Mutations in a nanobody directed against the sulfur carrier protein CysO

The nanobody covered a surface of the bacterial sulfur carrier protein CysO that was built from helices and loops, where lysines and arginines lay alongside a patch of nonpolar side chains. None of the binders described here was made or assayed, so all structures and effects on binding are predictions.

Target sequence: MSKIHIPTPLRQYVGKQTAVEVPGTTVGEAMSALVERHPDLRKHLYTEEGKLRAFVNLYVNDEDIRYLQKEATALKEGDNISIVPSIAGGAA

Starting nanobody sequence: DVQLVESGGGLVQAGGSLRLSCAASGFTFSSSDMYWGRQAPGKGREWVSGILASDGTTYYASSVKGRFTISRDNAKNTLYLQMNNLKPEDTALYYCATTQDDSDNPFYDKVYWGQGTQVTVSS

The two are predicted to dock like this:
């Protein structure tokens, strides 16, 4: 099981929990389990095309998964996933 | 090419208001999610607000919620940020951003940023 930390604006969609424990061996599997349990959350995390929204960043143990294996990033028992509202990147 | 041009920044007293604009071109504005970010002196870029193209749902950072209002005018290809009750800590370079599909990345869209407009709030 991994713990997904829920940012304040989204806690209303998970019964005001600050974190939700989910199964999954990858970040993608863990996120799928989260939105399956809490379907109202899906719209706020994902576009209609199934991609993460630009202000939704995912971290595993404080590392941004974009610099790891993205959705395929492997999870270990007790890992922490953080959903962090931000738009990363520099000026274009 | 995606282009985003911010305007409307300036010097304002604490408690005052400003309205920022972001003129967009080079993409289909009406189908694109739009965002505001800011970067204060000596700090990293922080997310401020976003508005979805699909249904107009809006999102705000906790530091600005209740004071800032994001909006869009699809007929003018323009994104807005109404900033009320401004505080010195709102002083920053404000950037608009958009996302476009990235066919090589099934997990994230590509993010494009504007050059920014300076907002300075004096006490």
């Amino acid at each position: 099981m991994s713990k997904i930390h829920i940012p304040t604006p989204l806690r209303q969609y998970v019964g005001k929990q600050t974190a939700v424990e989910v199964p999954g061996t990858t970040v993608g599997e863990a996120m799928s389990a989260l939105v399956e349990r809490h379907p109202d959350l899906r719209k706020h995390l994902y576009t209609e095309e199934g991609k993460l929204r630009a202000f939704v960043n995912l971290y595993v143990n404080d590392e941004d998964i974009r610099y790891l294996q993205k959705e395929a990033t492997a999870l270990k028992e007790g890992d922490n996933i953080s959903i962090v509202p931000s738009i990363a990147g520099g000026a274009a | 090419d995606v282009q985003l041009v911010e305007s409307g920044g300036g010097l304002v007293q604490a408690g005052g208001s400003l309205r920022l604009s972001c003129a967009a071109s080079g993409f289909t504005f009406s189908s694109s999610d739009m965002y505001w970010g800011r970067q204060a002196p000596g700090k990293g870029r922080e997310w401020v607000s976003g508005i979805l193209a699909s249904d107009g749902t809006t999102y705000y950072a906790s530091s600005v919620k209740g004071r800032f209002t994001i909006s869009r005018d699809n007929a003018k290809n323009t994104l807005y940020l109404q900033m009320n009750n401004l505080k010195p800590e709102d002083t920053a370079l404000y950037y608009c951003a958009t996302t476009q599909d990235d066919s090589d990345n099934p997990f994230y869209d590509k993010v494009y940023w504007g050059q920014g407009t300076q907002v300075t709030v004096s006490s």

Residues are numbered sequentially along each chain, not by an antibody scheme. In the starting model, the binder's Asp33 formed a salt bridge with CysO Arg53, its Asp55 with Lys43, and its Asp101 and Asp109 with Lys51. The binder's Tyr35, Trp47 and Tyr59 gathered around CysO Phe55, while its Phe107 and Tyr108, in the third complementarity-determining region (CDR3), lay against CysO Leu52. Each new design was made from the working design, the highest ranked up to that point, and compared with it.

(1) Tryptophan in place of Thr99, in CDR3, was predicted to weaken binding. The threonine had rested against CysO Ala54, whereas the mutant could not be placed on the target with confidence. The bulky indole probably did not fit the space available.

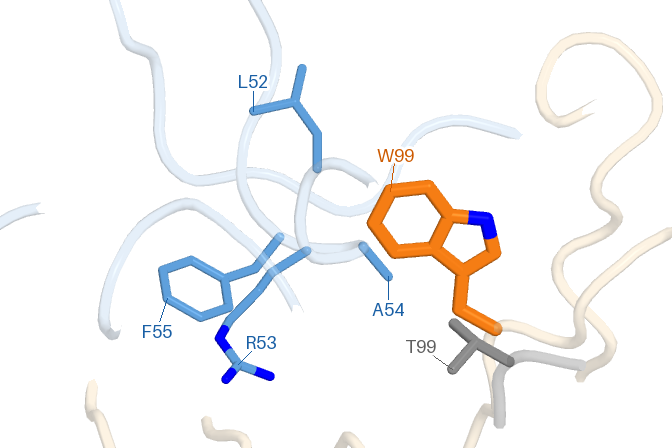
Tryptophan (orange) in place of Thr99 (gray), laid onto the earlier design's pose, with CysO Leu52, Arg53, Ala54 and Phe55 in blue. Here and below, any dashes link polar atoms that lie close in one sampled model; a bond that most other predictions lack is treated as absent in the text.

(2) With leucine in place of Thr57, in CDR2, the design ranked lower. The threonine had only grazed CysO Lys43, and the mutant gave no reliable model of the complex. So slight a contact explained little, although a small polar group may suit a neighbouring lysine better than a hydrocarbon does.

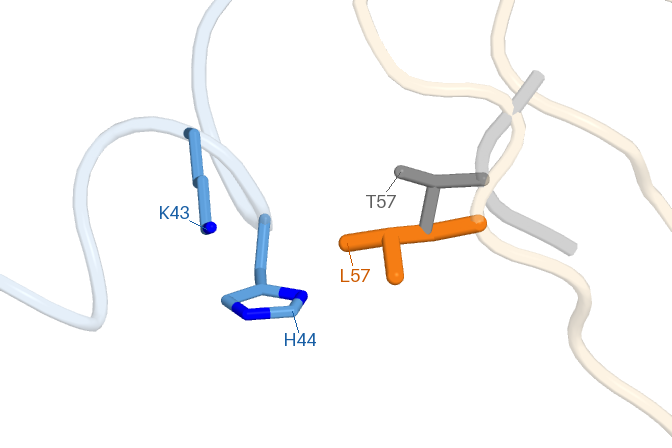
Leucine in place of Thr57, with CysO Lys43 and His44.

(3) Threonine in place of the binder's Leu52, also in CDR2, brought a predicted loss. The leucine had lain against CysO Arg53, and without it the binding mode was uncertain. Arginine offers a hydrocarbon stem as well as a charge, and the shorter, more polar threonine may have covered it less well.

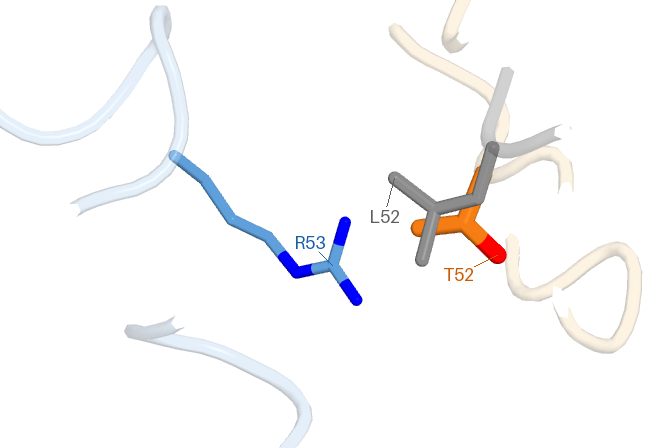
Threonine in place of the binder's Leu52, with CysO Arg53.

(4) Aspartate in place of Thr99 left predicted affinity about the same. Like the threonine, it sat against CysO Ala54. This CDR3 position thus appeared to tolerate a negative charge, though the short carboxylate found no new partner, and the mutation was not kept.

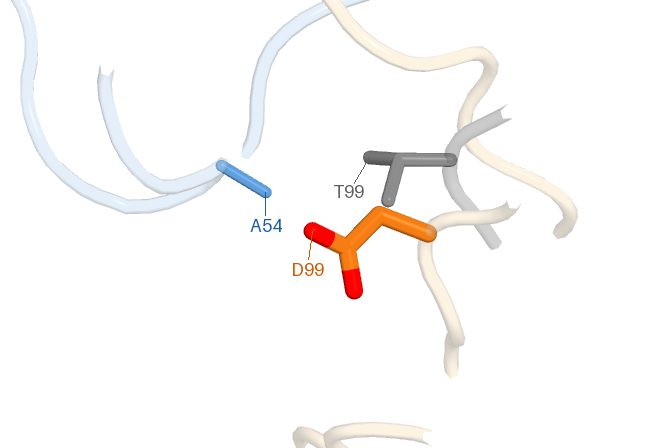
Aspartate in place of Thr99, with CysO Ala54.

(5) Alanine in place of Ser32, in CDR1, made no appreciable difference to the ranking. Neither residue had a persistent contact with CysO, so removing the hydroxyl presumably cost the interface nothing. Serine was retained.

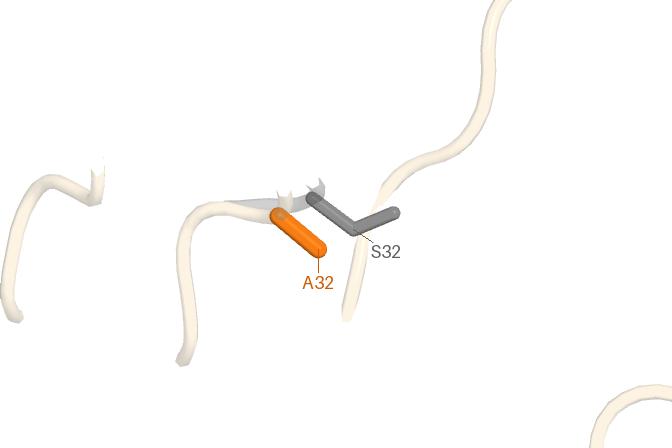
Alanine in place of Ser32, with no CysO residue near enough to be drawn.

(6) The predicted effect of glycine in place of Asp109, in CDR3, was neutral. The salt bridge to CysO Lys51 disappeared, as did the backbone hydrogen bonds linking the binder's Asp102 and Asn105 to that lysine. In exchange, the binder gained hydrogen bonds from Tyr35 to the backbone of CysO Ala54 and from Asn105 to CysO Lys70, and its Asp101 settled against Lys51. These changes may have offset one another, and the starting sequence remained the working design.

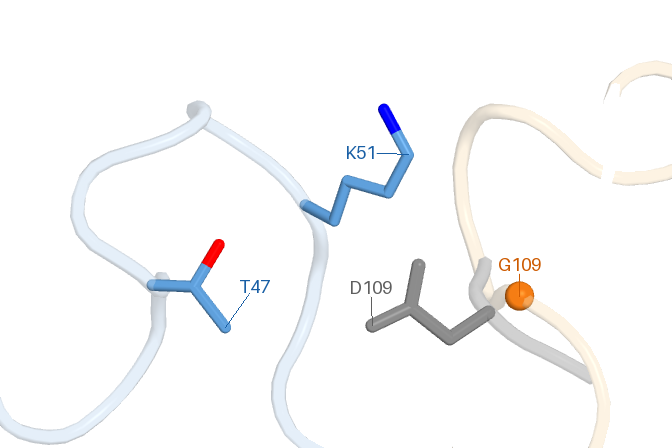
Glycine in place of Asp109, with CysO Thr47 and Lys51.

(7) Threonine in place of Tyr108, in CDR3, lowered predicted affinity. The tyrosine had leaned on CysO Leu52 and Arg66, and no dependable pose emerged in its absence. A broad ring can cover both a leucine and the stem of an arginine, a span that threonine probably could not match.

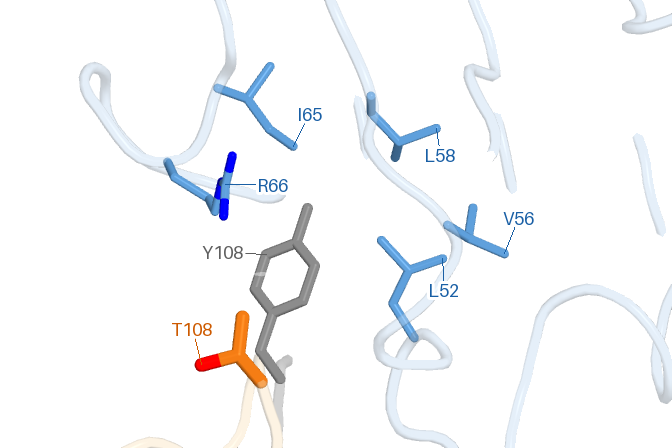
Threonine in place of Tyr108, with CysO Leu52, Val56, Leu58, Ile65 and Arg66.

(8) Methionine in place of the binder's Leu52 had a negative predicted effect. The complex was too poorly defined to show whether the contact with CysO Arg53 survived. Since methionine is also nonpolar, the result suggested that leucine's compact, branched shape mattered as well as its hydrophobicity.

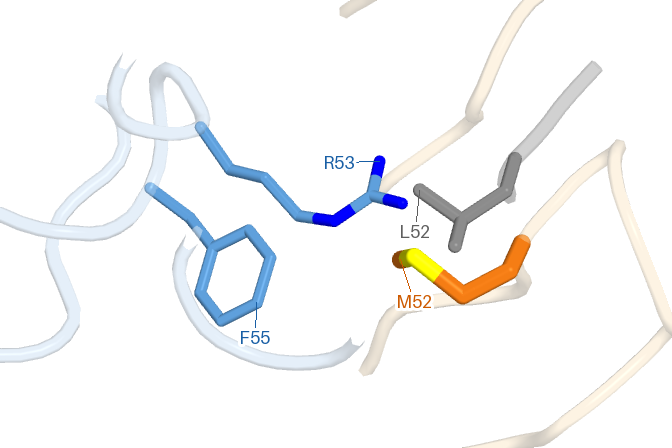
Methionine in place of the binder's Leu52, with CysO Arg53 and Phe55.

(9) The design with glutamate in place of the binder's Leu52 ranked lower, and its position on the target was unresolved. Glutamate can pair with arginine, but CysO Arg53 already had a partner in the binder's Asp33. The mutation may therefore have exchanged useful nonpolar contact for a redundant charge.

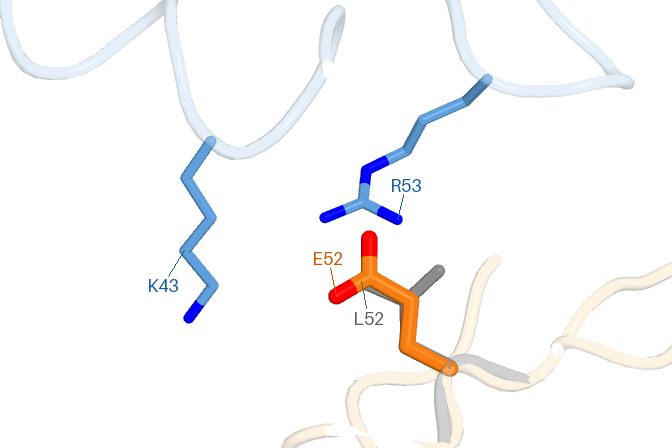
Glutamate in place of the binder's Leu52, laid onto the earlier design's pose, with CysO Lys43 and Arg53.

(10) Aspartate in place of Asn105, in CDR3, was predicted to strengthen binding. The backbone hydrogen bond to CysO Lys51 persisted, and elsewhere the binder's Val111 came against CysO Ile87. Aspartate is close to asparagine in shape, and its charge may have suited the nearby lysines, although the unchanged local contact did not establish this. The mutant became the working design.

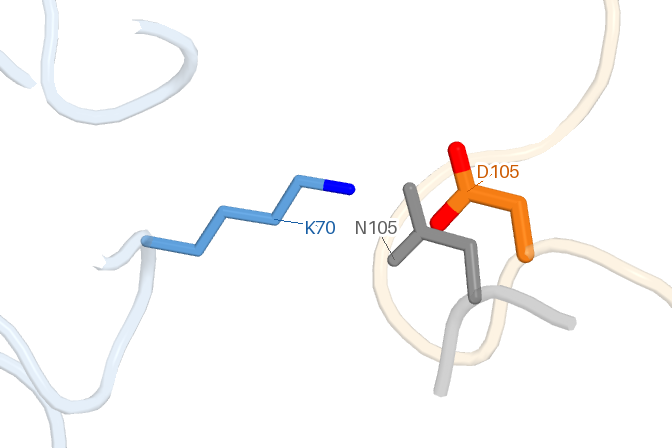
Aspartate in place of Asn105, with CysO Lys70.

(11) Threonine in place of Tyr108, now alongside Asp105, produced a large predicted loss. Once again, removing the ring that had covered CysO Leu52 and Arg66 left no trustworthy model. A loss in both backgrounds supported the inference that this packing was important.

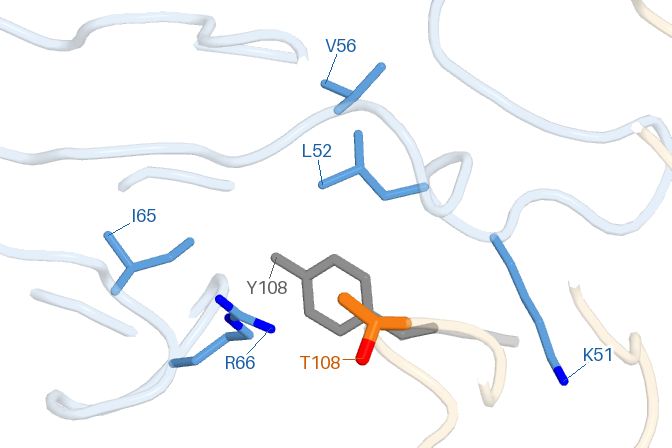
Threonine in place of Tyr108, with CysO Lys51, Leu52, Val56, Ile65 and Arg66.

(12) With serine in place of Tyr59, in CDR2, predicted affinity was far lower. The tyrosine had formed a hydrogen bond to CysO His44 while its ring pressed against that histidine and Phe55. The mutant had no well-defined pose. Serine kept a hydroxyl, but probably lacked both the reach for the bond and the surface for the packing.

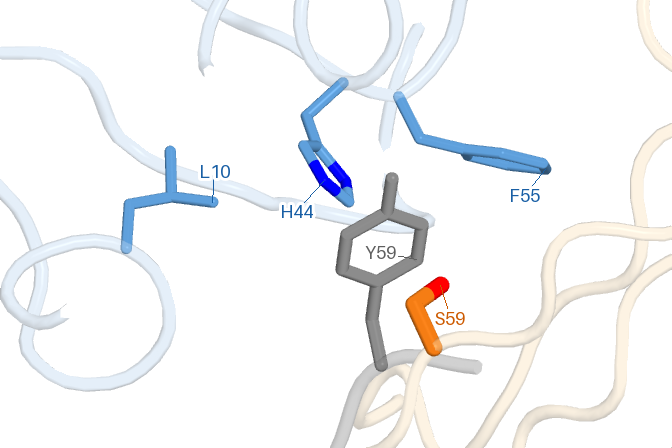
Serine in place of Tyr59, with CysO Leu10, His44 and Phe55.

(13) Isoleucine in place of Tyr59 was predicted to weaken binding greatly, and the binder's placement was again doubtful. Isoleucine offered nonpolar bulk, but neither a flat ring for CysO Phe55 nor a hydroxyl for His44. Together with the serine result, this suggested that neither polarity nor hydrophobicity alone could replace the tyrosine.

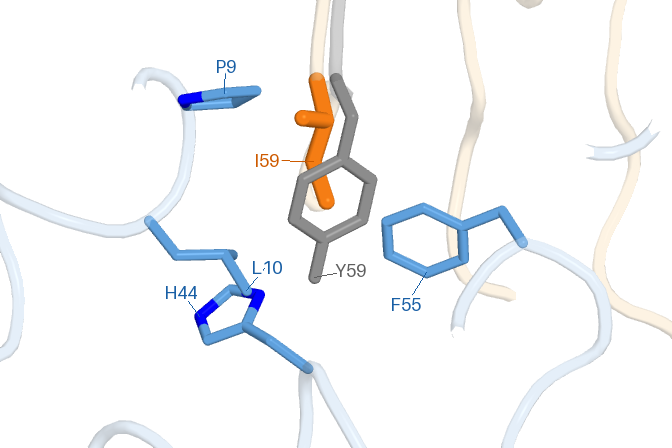
Isoleucine in place of Tyr59, with CysO Pro9, Leu10, His44 and Phe55.

(14) Valine in place of the binder's Leu52 gave a predicted loss. It still touched CysO Arg53, so the contacts alone did not explain the outcome. With threonine, methionine and glutamate also ranking below leucine, the position appeared to favor leucine's particular length and branching.

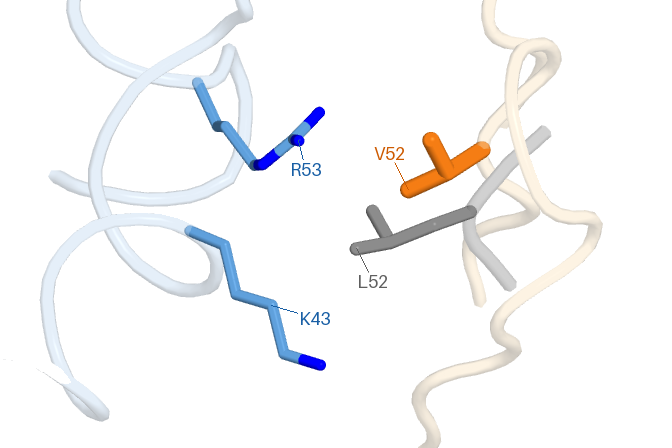
Valine in place of the binder's Leu52, with CysO Lys43 and Arg53.

(15) The predicted effect of isoleucine in place of Asp109 was strongly negative. The carboxylate that had paired with CysO Lys51 was gone, and the complex could not be modelled reliably. Because glycine had been tolerated, albeit before Asp105 was introduced, the missing charge was unlikely to be the whole cause. A bulky, β-branched hydrocarbon may have crowded this polar site or strained the loop.

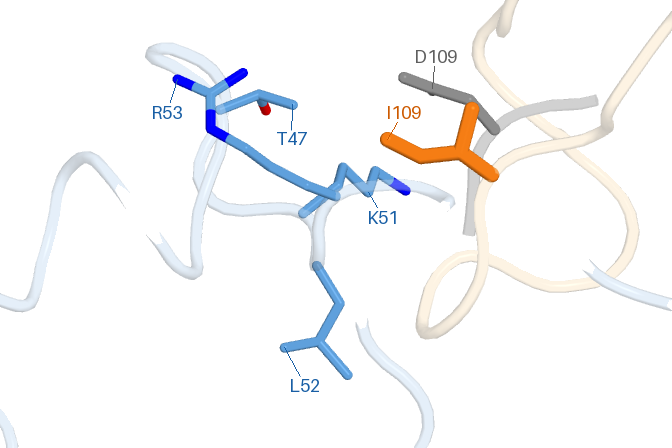
Isoleucine in place of Asp109, with CysO Thr47, Lys51, Leu52 and Arg53.

(16) Asparagine in place of Asp109 brought a predicted gain. A hydrogen bond to CysO Lys51 replaced the salt bridge, and the binder's Val111 lost its contact with CysO Ile87. In a loop already carrying Asp101, Asp102 and Asp105, the neutral amide may have eased repulsion while preserving a polar link that glycine and isoleucine could not offer. Asn109 joined Asp105 in the working design.

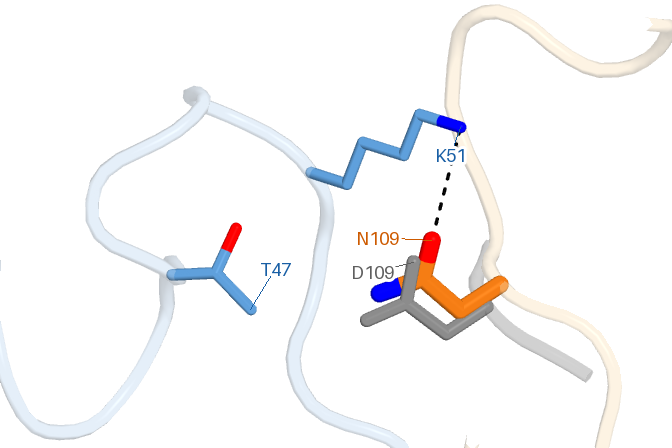
Asparagine in place of Asp109, with CysO Thr47 and Lys51.

(17) With glutamate in place of Thr99, the design ranked far higher. The threonine by then made only glancing contact with CysO Ala54, whereas glutamate lay against it and formed a hydrogen bond to its backbone. The pose also shifted: the binder's Thr57 gained a hydrogen bond to CysO Lys43, and its Tyr59 reached CysO Ile87. The binder's Trp47 left CysO Pro9 and Pro85 and met Ala54, with which the binder's Tyr35 lost contact. Glutamate plausibly supplied the reach that aspartate lacked without the bulk of tryptophan, though both of those had been tried in the starting background. Glu99 was carried forward.

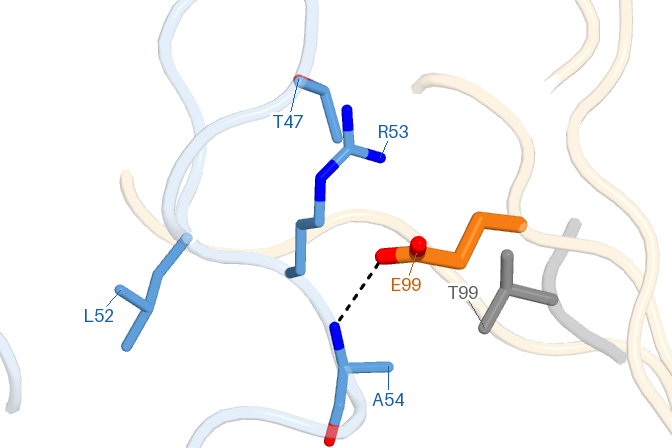
Glutamate in place of Thr99, with CysO Thr47, Leu52, Arg53 and Ala54.

(18) Tyrosine in place of Phe107, in CDR3, left the ranking essentially unchanged. Both residues made a backbone-to-backbone hydrogen bond with CysO Leu52 and lay along Lys70, Glu71 and Ala72 of the target. The added hydroxyl seemed to be accommodated without benefit, and phenylalanine stayed.

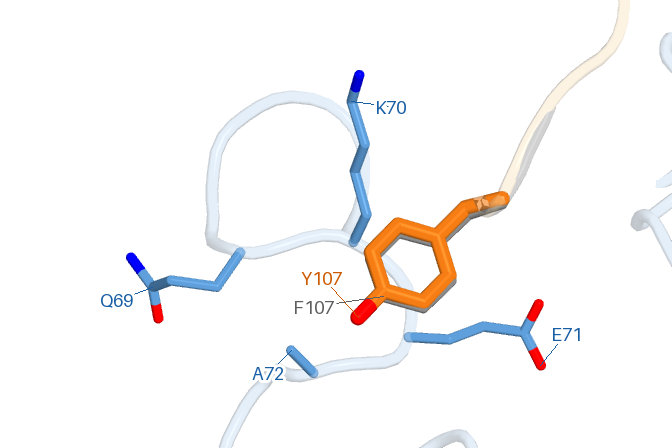
Tyrosine in place of Phe107, with CysO Gln69, Lys70, Glu71 and Ala72.

(19) Isoleucine in place of Phe107 sharply lowered predicted affinity. The backbone bond with CysO Leu52 and the contacts with Lys70 and Glu71 remained, but the side chain no longer reached Ala72. CysO Lys70 also lost the salt bridge it had by then formed with the binder's Asp105, along with its contact with Tyr108. An aromatic ring, whether of phenylalanine or tyrosine, therefore appeared both to cover this target loop and to support neighbouring interactions. The mutation was discarded.

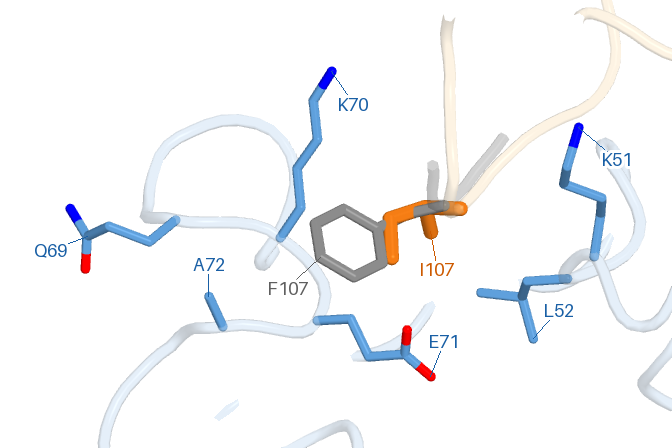
Isoleucine in place of Phe107, with CysO Lys51, Leu52 and Gln69 to Ala72.

The best design overall was design 17, which combined glutamate in place of Thr99, aspartate in place of Asn105 and asparagine in place of Asp109. It ranked far higher than the starting nanobody, and its interface was predicted with confidence.

Final nanobody sequence: DVQLVESGGGLVQAGGSLRLSCAASGFTFSSSDMYWGRQAPGKGREWVSGILASDGTTYYASSVKGRFTISRDNAKNTLYLQMNNLKPEDTALYYCATEQDDSDDPFYNKVYWGQGTQVTVSS

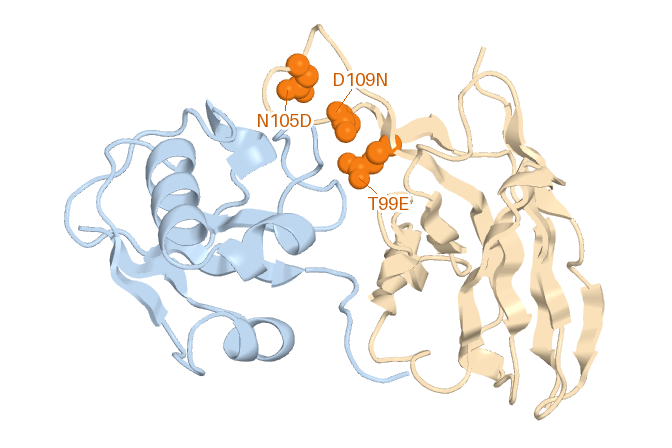
The whole final complex, with CysO in pale blue, the nanobody in pale orange and the side chains that differ from the start as orange spheres.

Taken together, the predictions favored a binder that met the nonpolar parts of this surface with aromatic rings and its basic residues with well-placed acids. The binder's Tyr35, Trp47 and Tyr59 surrounded CysO Phe55, while its Asp33, Asp55, Asp101 and Asp105 paired with CysO Arg53, Lys43, Lys51 and Lys70, respectively. Of these binder positions, only 59 and 105 were varied, so the roles of the others rested on modelled contacts alone.

The favored binder side chains were tyrosine at 59 and 108, an aromatic ring at 107, and leucine at 52 against CysO Arg53. Among the polar positions, the predictions preferred glutamate at 99, long enough to reach the backbone of CysO Ala54, together with aspartate at 105, a neutral amide at 109 and threonine over leucine at 57. They disfavored smaller, nonaromatic replacements for the rings at 59, 107 and 108, and bulky hydrophobic residues at 99 or 109. Nor did they reward negative charge everywhere on this basic surface, since an acid ranked below leucine at 52 and below asparagine at 109.